# Engineering an antibody Fv against a Leptospira PF04314 family protein

Target sequence: MFVFCHKTNPNPSLWTFPVPDVAKTTAVYGMIQNPFGKEVSIVSLESNQYKTVELHTMEIDKEGIKRMRKIDFPVLLQPNELIHLERGGTHLMLLDKQNRNEKLIITIQYSNGKIEKQEVEKKSL

Starting Fv: VH: QVQLVQSGAEVKKPGASVKVSCKASGLTHTSNTMNWVRQATGQGLEWMGWINLKAGVTGYAQKFQGRVTMTRNTSISTAYMELSSLRSEDTAVYYCARINLSLTGDTLHYWGQGTTVTVSS VL: QSVLTQPPSVSAAPGQKVTISCSGSSSNIGDNGVSWYQQLPGTAPKLLIYDNSKRPSGIPDRFSGSKSGTSATLGITGLQTGDEADYYCGTYDGSERVPYVFGGGTKLTVL

Backbone model:
Amino acid sequence: MFVFCHKTNPNPSLWTFPVPDVAKTTAVYGMIQNPFGKEVSIVSLESNQYKTVELHTMEIDKEGIKRMRKIDFPVLLQPNELIHLERGGTHLMLLDKQNRNEKLIITIQYSNGKIEKQEVEKKSL
Amino acid sequence: QVQLVQSGAEVKKPGASVKVSCKASGLTHTSNTMNWVRQATGQGLEWMGWINLKAGVTGYAQKFQGRVTMTRNTSISTAYMELSSLRSEDTAVYYCARINLSLTGDTLHYWGQGTTVTVSS
Amino acid sequence: QSVLTQPPSVSAAPGQKVTISCSGSSSNIGDNGVSWYQQLPGTAPKLLIYDNSKRPSGIPDRFSGSKSGTSATLGITGLQTGDEADYYCGTYDGSERVPYVFGGGTKLTVL
């Protein structure tokens, strides 16, 4: 007899590299997953340490040059869809550091009103 | 220090509208989402809706659909809740509330002082 | 309509312990973090517990929270007369058209 437990909220890991204390920006990598069994949009991304959080992607232009491009909200996600956040690809840009809080937290607001918070791991070298 | 300061008490007649304001200051570590909660005399807390102050996106409890409008003026860090077609059962204290970005979970950490709205003929 | 169920009242003597329950469903307590709020007479609610069991700064450790399945519990030890208040649980509810619901509230009396 099999009993299936439905997983409704996998909590993808987010991580960042150490940056110099004077740095006002950083990038965040990992995964963001739509944790719902239905279509939803991300309406905003926020941080407890940075004034602005943006979703960026990398594109190759007509001249073959890589350029960062901001992805505007809302961002539509299919049920359980993952956004892979990778160096050289889609990633979070955190701008205008406001404080040195002990933990870096990203807050995701979805179009259904749900707020999801994920702690960002600082990777050691 | 985060403060949410609400507009003063209101007395209204049935059928009128009321617009409650909530001005935020000290906005370190607080989300751009403002929540509105009311409490009738001797009753429990009742969630009314939210507005994302940056995007202007709103969500309303079904009970208030069609009667509530939430707006904002970002230049003065102020959110508004307007309730129309007032009835005597709308007599309540109205609160604004916001989350703390440094805490996990679904929580309302910062609360305004409340605005008493009395609806009487 | 999703409803979080709390006992209407609880009581105990100073120095004792009480627990306050909050019963819900998989779409609210089951899947989401639970918060607890204290409301002293004539005041706005105050956050006591977030994310099931965590305390914000300034909340003494005699306040505790837990969750099991679709039920949450607020525990208060070393009761003081200043703890007389209404207590509410709150959480997201995925079955509602709106994101947040409260329990009906529990009046704590310290005898």
């Amino acid at each position: 007899m099999f009993v299936f437990c439905h997983k409704t909220n996998p909590n993808p890991s987010l991580w960042t590299f150490p940056v110099p204390d004077v740095a006002k920006t950083t990038a965040v990598y990992g995964m963001i997953q739509n944790p719902f069994g239905k279509e939803v949009s991300i309406v905003s991304l926020e941080s407890n340490q940075y004034k602005t959080v943006e979703l960026h992607t990398m594109e190759i232009d007509k001249e073959g040059i890589k350029r960062m491009r901001k992805i505007d909200f809302p961002v539509l996600l299919q049920p359980n869809e993952l956004i892979h956040l990778e160096r050289g690809g889609t990633h979070l840009m955190l701008l205008d550091k406001q404080n040195r809080n002990e933990k870096l937290i990203i807050t995701i607001q979805y179009s259904n009103g749900k707020i999801e918070k994920q702690e960002v791991e600082k990777k050691s070298l | 220090q985060v403060q949410l300061v609400q507009s003063g008490a209101e007395v209204k007649k049935p059928g009128a509208s009321v617009k409650v304001s909530c001005k935020a200051s000290g906005l370190t570590h607080t989300s751009n989402t403002m929540n509105w909660v009311r409490q009738a005399t001797g009753q429990g807390l009742e969630w009314m809706g939210w507005i994302n102050l940056k995007a202007g996106v709103t969500g309303y409890a079904q009970k208030f659909q069609g009667r509530v409008t939430m707006t904002r003026n970002t230049s003065i860090s102020t959110a508004y809740m307007e309730l129309s077609s007032l009835r005597s059962e709308d007599t309540a204290v109205y609160y604004c509330a916001r989350i703390n970005l440094s805490l996990t979970g679904d929580t309302l950490h910062y609360w305004g002082q409340g605005t008493t709205v009395t609806v009487s003929s | 309509q999703s409803v979080l169920t709390q006992p209407p009242s609880v009581s105990a003597a100073p120095g004792q312990k009480v627990t306050i329950s909050c019963s819900g469903s998989s779409s609210n307590i089951g899947d989401n973090g639970v918060s607890w709020y204290q409301q002293l007479p004539g005041t706005a609610p105050k956050l006591l517990i977030y994310d099931n069991s965590k305390r914000p700064s300034g909340i003494p450790d005699r306040f505790s929270g837990s969750k099991s399945g679709t039920s949450a519990t607020l525990g208060i030890t070393g009761l003081q007369t200043g703890d007389e208040a209404d207590y509410y649980c709150g959480t997201y509810d995925g079955s509602e058209r709106v994101p947040y619901v409260f329990g009906g509230g529990t009046k704590l009396t310290v005898l």

The site consists mainly of target strands and adjoining loops. VH meets V43, E46, N48, T107 and Q109, while VH and VL share the stretch from N112 to K117. Antibody residues carry the prefix VH or VL, and unprefixed residues belong to the target. Numbering runs sequentially along each chain.

All structures and binding outcomes here are computer predictions, not measurements. Each step alters the parent sequence, the best design so far, which is replaced only when a variant improves on it.

## Step 1: VH D106S

VH D106, in CDR-H3, packs against K114 and forms a salt bridge with it. Judged against the parent sequence, the variant's predicted hold on the target is looser. No reliable pose emerges, so loss of the charge pair is a plausible but unconfirmed cause.

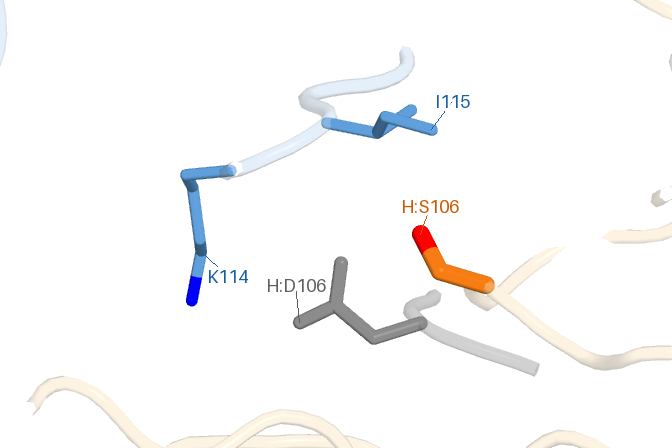
VH D106S near K114 and I115, with the old side chain gray, the new one orange and target residues blue. Here and below, any dashes link polar atoms that lie close in one sampled model; some don't hold up in repeat predictions, and the text doesn't count them.

## Step 2: VH I99L + VL N32L

VH I99 in CDR-H3 rests on I115, and VL N32 in CDR-L1 hydrogen-bonds to K114. Per the model, the pair probably lowers affinity.

VH L99 still meets I115, while VL L32 trades the hydrogen bond for packing against the target's H6. Backbone bonds to K114 and K117 appear, but VH S102 loses its bond to N48. Either altered branching or lost polar contacts could be responsible.

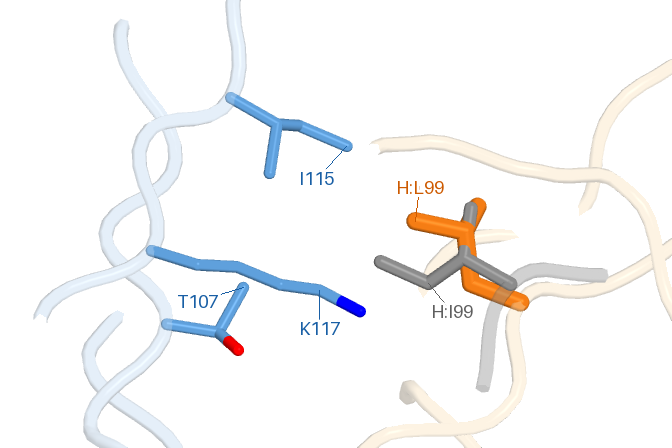
VH I99L beside T107, I115 and K117.

## Step 3: VH S31E + VL Y92R

VH S31 in CDR-H1 hydrogen-bonds to E46; VL Y92 in CDR-L3 bonds to N112 and lies against K114. In this model, the changes appear to leave the Fv worse at binding.

Both hydrogen bonds disappear: VH E31 only grazes E46, and VL R92 retains just the packing on K114. Each change brings like charges together, which probably hurts.

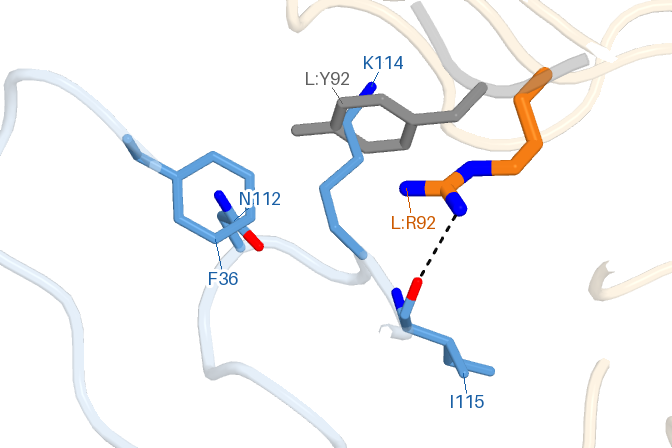
VL Y92R with F36, N112, K114 and I115.

## Step 4: VL D31P + VL Y92D

VL D31 in CDR-L1 has no steady target contact, whereas VL Y92 touches N112 and K114. With these changes, the Fv is predicted to grip better, and both enter the parent sequence.

VL P31 makes no steady contact either, and VL D92 only brushes K114. Elsewhere, VH H29 gains contact with R100 and the VH G105 backbone bonds to K117, while VL N32 releases K114. Aspartate may suit the nearby lysine, and proline may stiffen its loop, but neither effect is isolated.

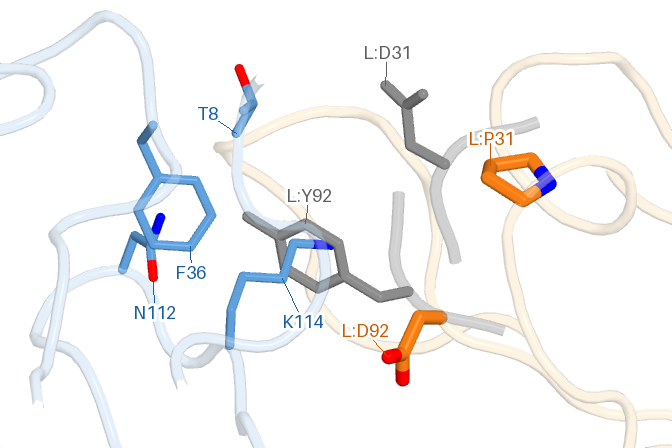
VL D31P + VL Y92D with T8, F36, N112 and K114.

## Step 5: VH H29L + VL V98Q

VH H29 in CDR-H1 packs against and hydrogen-bonds to R100; VL V98 in CDR-L3 scarcely reaches K114. Under these changes, the interface is expected to become stronger, and both are carried forward.

VH L29 nestles against N48, Q49, Y50 and Q98. VL Q98 stays marginal, and VL D93 loses a backbone bond to K114. Leucine's broad packing is the likelier explanation, although the changes are not tested separately.

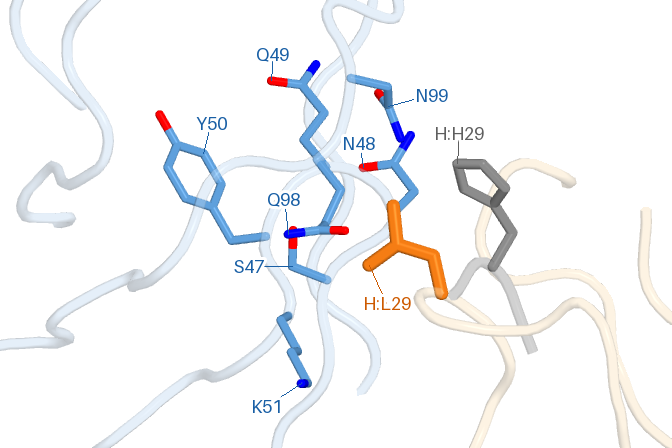
VH H29L beside the S47 to K51 stretch, Q98 and N99.

## Step 6: VL R97W

VL R97 in CDR-L3 makes only glancing contact with N112. With tryptophan present, the predicted hold loosens. The ring packs against N112, so the contacts do not explain the decline; a large aromatic group may be ill suited to this polar edge.

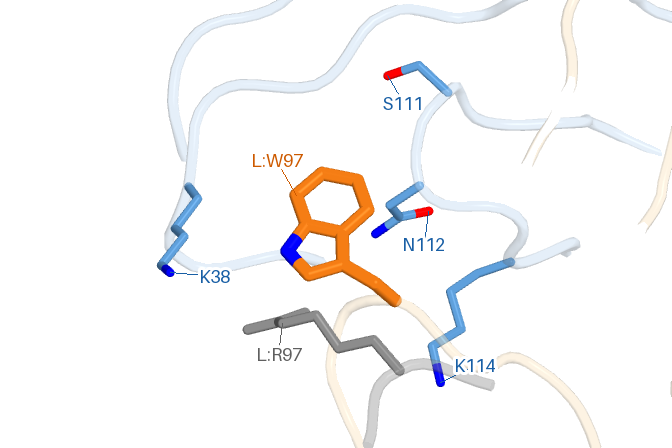
VL R97W near K38, S111, N112 and K114.

## Step 7: VH N52S + VH N100D

VH N52 in CDR-H2 hydrogen-bonds to Q109, and VH N100 in CDR-H3 bonds to K117 through its backbone. Compared with the parent sequence, the variant has a looser modelled hold.

VH D100 keeps the backbone bond, but VH S52 has no steady contact, probably because serine is too short to reach Q109. VH L29 also slips away from Q49, Y50 and Q98.

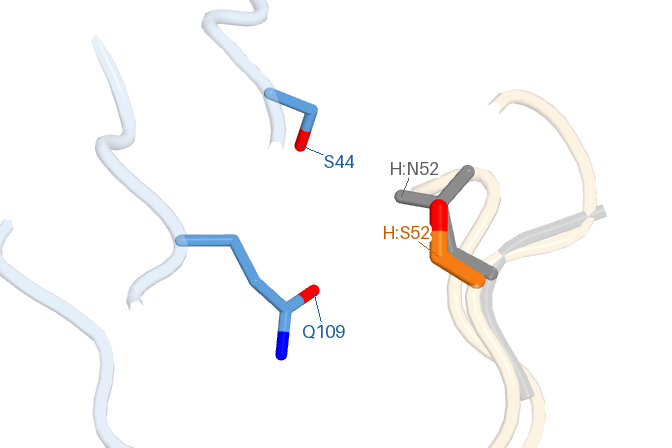
VH N52S with S44 and Q109.

## Step 8: VH L29F + VH D106S

VH L29 lies against N48, Q49, Y50 and Q98, while VH D106 now rests on I115. The model suggests that this pair lowers affinity.

VH S106 preserves the I115 contact, but VH F29 finds no steady partner. VH T28 picks up K51, while VH S31 and VH N32 lose their bonds to E46. The ring may be too bulky for leucine's place and displace CDR-H1, though VH D106S, unfavorable alone in step 1, may share the blame.

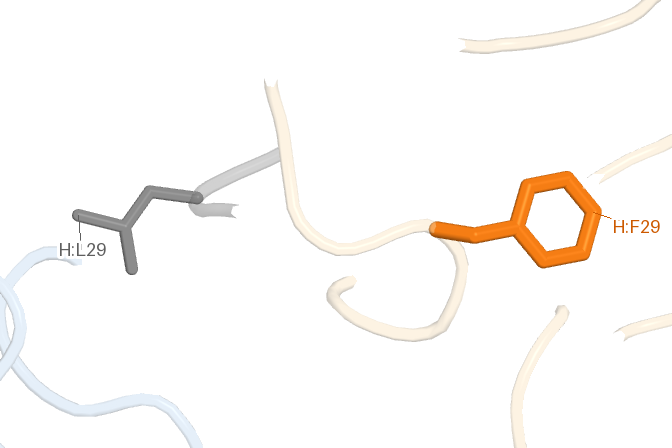
VH L29F, with the old binder overlaid on the new pose and no target residue near enough to draw.

## Step 9: VH L101I + VL P99L

VH L101 in CDR-H3 sits among E46, S47, N48 and T107; VL P99 in CDR-L3 skims G113 and K114. In this model, the Fv appears far worse at binding. The complex cannot be placed with confidence, so new contacts are unknown. Isoleucine's branch near the backbone may fit poorly, or removing proline may reshape CDR-L3.

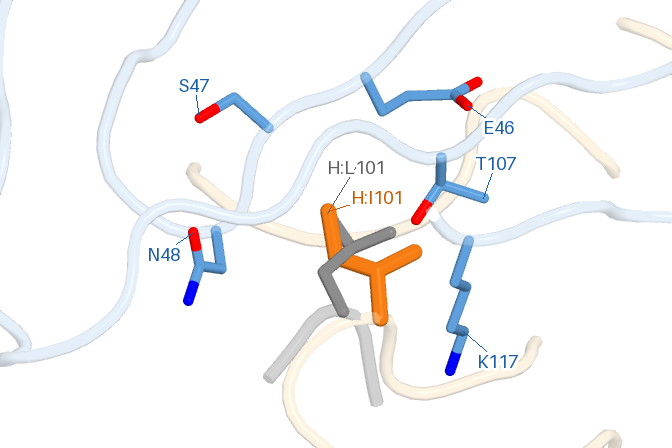
VH L101I with E46, S47, N48, T107 and K117.

## Step 10: VH T104S + VL P99A

VH T104 in CDR-H3 lightly touches K117, as VL P99 does G113 and K114. With both replaced, the Fv is predicted to grip worse.

VH S104 remains peripheral. VL A99 packs against G113, and its backbone and that of VL D93 bond to K114. However, VL D92 loses packing and a salt bridge that it can make with K114 in the parent sequence. That loss may outweigh the new bonds.

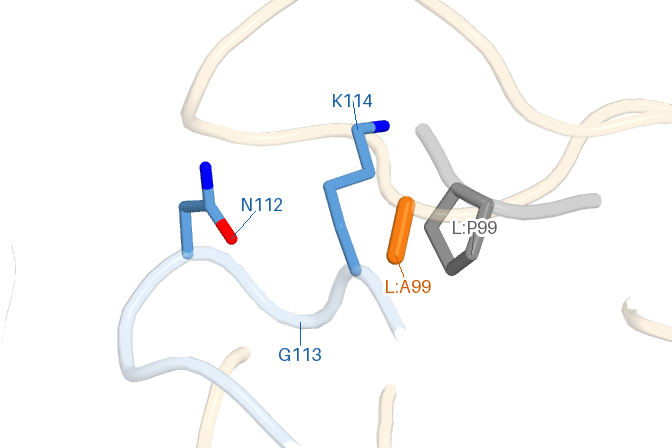
VL P99A beside N112, G113 and K114.

## Step 11: VH T33I

VH T33 in CDR-H1 both packs against Q109 and hydrogen-bonds to it. Under this change, the computed interface becomes stronger, and isoleucine joins the parent sequence.

VH I33 keeps the packing without the hydrogen bond. VL N32 gains a bond to the I115 backbone, and the VL D93 backbone gains one to K114. A larger nonpolar side chain probably covers Q109 better, while VH N52 still offers its amide a polar partner.

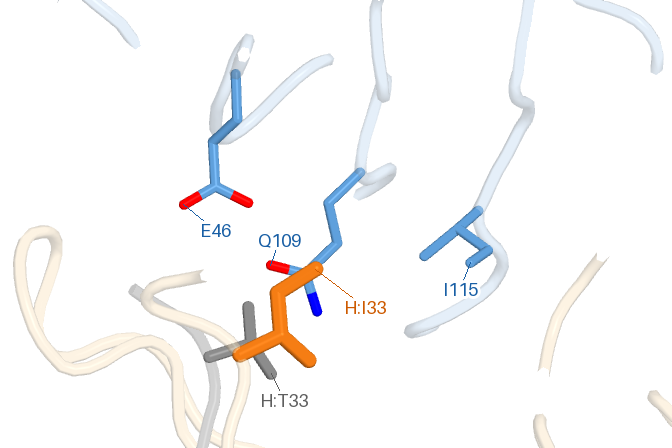
VH T33I with E46, Q109 and I115.

## Step 12: VH S31H + VH N52Q

VH S31 hydrogen-bonds to E46, and VH N52 to S44 and Q109. Once both changes are present, the predicted hold loosens greatly.

VH H31 hardly reaches E46, and VH Q52 merely packs against Q109. VH W50 also loses Q109, and a new salt bridge from VL E96 to K38 does not compensate. These hydrogen bonds seem to depend on side-chain length as well as polarity.

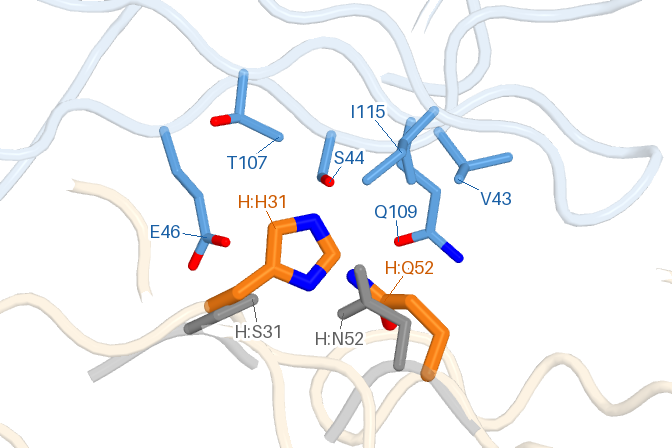
VH S31H + VH N52Q with V43, S44, E46, T107, Q109 and I115.

## Step 13: VH V57F + VH L101R

VH V57 in CDR-H2 contacts V43, and VH L101 packs among E46, S47, N48 and T107. Judged against the parent sequence, the variant's computed hold is far looser. There is no dependable pose to inspect. Both replacements are larger and may crowd the interface, even though arginine could in principle pair with E46.

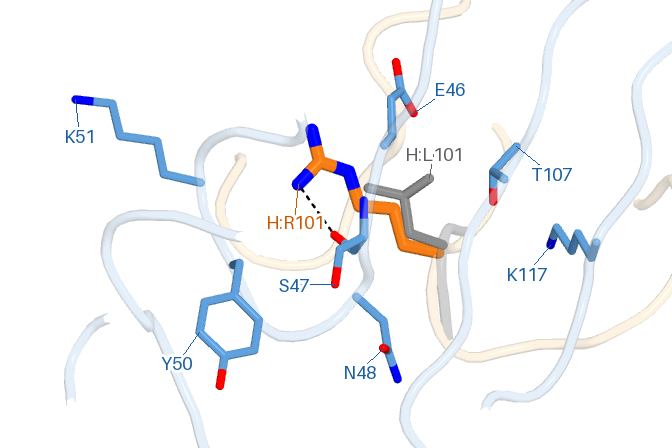
VH L101R near E46, S47, N48, Y50, K51, T107 and K117.

## Step 14: VH L29D + VH W50L

VH L29 covers N48 through K51 and Q98; VH W50 in CDR-H2 spans Q109 and G113. Per the model, these changes probably reduce affinity.

VH D29 exchanges its packing for a hydrogen bond to N101, and VH L50 only grazes Q109 and G113. Reduced surface coverage at both positions is the likely cost.

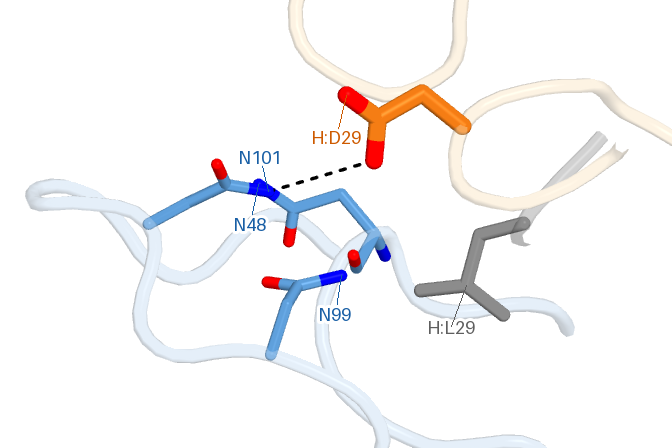
VH L29D near N48, N99 and N101, with the old binder overlaid on the new pose.

## Step 15: VH L101E + VL N32K

VH L101 contacts E46, S47, N48 and T107, and VL N32 bonds to the I115 backbone. In this model, the pair appears to leave the Fv much worse at binding.

The pose shifts, and VL K32 has no steady contact. VH E101 still meets E46, N48 and T107, but its carboxylate lies close to that of E46, making repulsion a likely contributor.

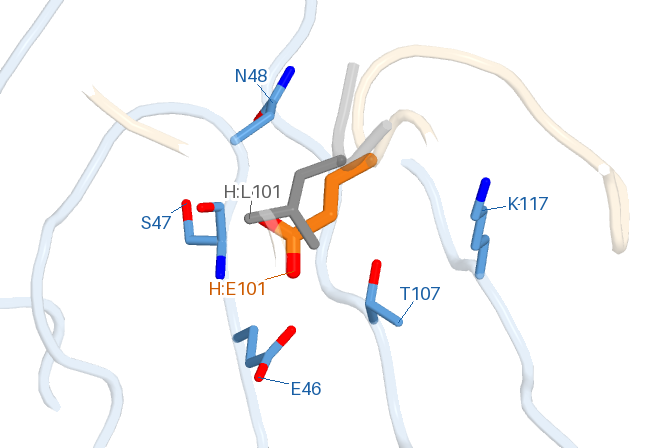
VH L101E among E46, S47, N48, T107 and K117.

## Step 16: VH G105R + VL D92N

VH G105 in CDR-H3 brushes I115 and K117, and VL D92 lies at the fringe of K114. With these changes, the Fv is expected to grip worse.

VL N92 bonds to the G113 backbone and engages K114, but VL N32 loses I115, VL P99 loses G113 and VH L29 loses K51. VH R105 only skims K114, I115 and K117. Adding a positive charge and removing a negative one near these lysines is plausibly unfavorable.

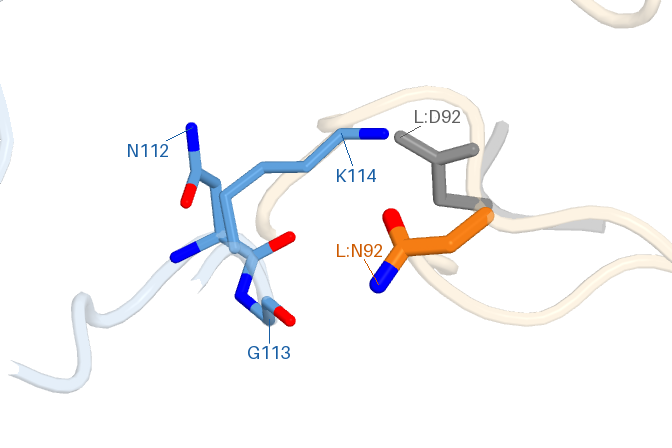
VL D92N near N112, G113 and K114, with the old binder overlaid on the new pose.

## Step 17: VL P99F

VL P99 rests against G113. Under this change, the modelled interface becomes weaker.

VL F99 packs against N112 and G113 and bonds to K114 through its backbone, but VH L29 loses K51 and VL N32 loses I115. Proline may maintain a loop shape that matters more than added local contact.

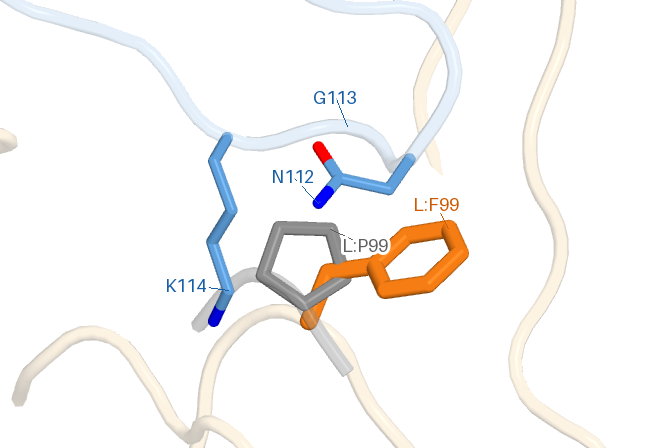
VL P99F beside N112, G113 and K114.

## What the target wants from a binder

The best design comes from step 11 and is predicted to bind far better than the start. It carries VH H29L + VH T33I + VL D31P + VL Y92D + VL V98Q.

Final Fv: VH: QVQLVQSGAEVKKPGASVKVSCKASGLTLTSNIMNWVRQATGQGLEWMGWINLKAGVTGYAQKFQGRVTMTRNTSISTAYMELSSLRSEDTAVYYCARINLSLTGDTLHYWGQGTTVTVSS VL: QSVLTQPPSVSAAPGQKVTISCSGSSSNIGPNGVSWYQQLPGTAPKLLIYDNSKRPSGIPDRFSGSKSGTSATLGITGLQTGDEADYYCGTDDGSERQPYVFGGGTKLTVL

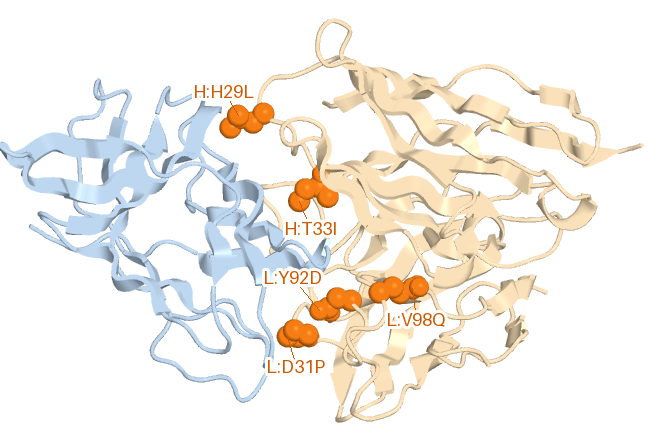
The final complex, with the target pale blue, the binder pale orange and side chains that differ from the start as orange spheres.

The predictions favor nonpolar side chains of particular shapes: VH L29 against N48 through K51 and Q98, VH L101 among E46, S47, N48 and T107, and VH I33 on Q109. VH W50 and VH V57 extend this packing to G113 and V43. Of the retained changes, only VH T33I is tested alone.

They also favor short polar residues, with VH S31 and VH N32 bonding to E46, VH N52 to S44 and Q109, and VL N32 to the I115 backbone. The CDR-H3 backbone holds K117. Around G113 to I115, the preferred design keeps aspartate at VH 106 and VL 92 and proline at VL 99.

The predictions argue against acidic residues beside E46, basic residues beside K114, and aromatic rings at VH 29, VL 97 or VL 99. VH L101 deserves particular caution: every variant replacing it fares far worse in the model, although each also carries a second change.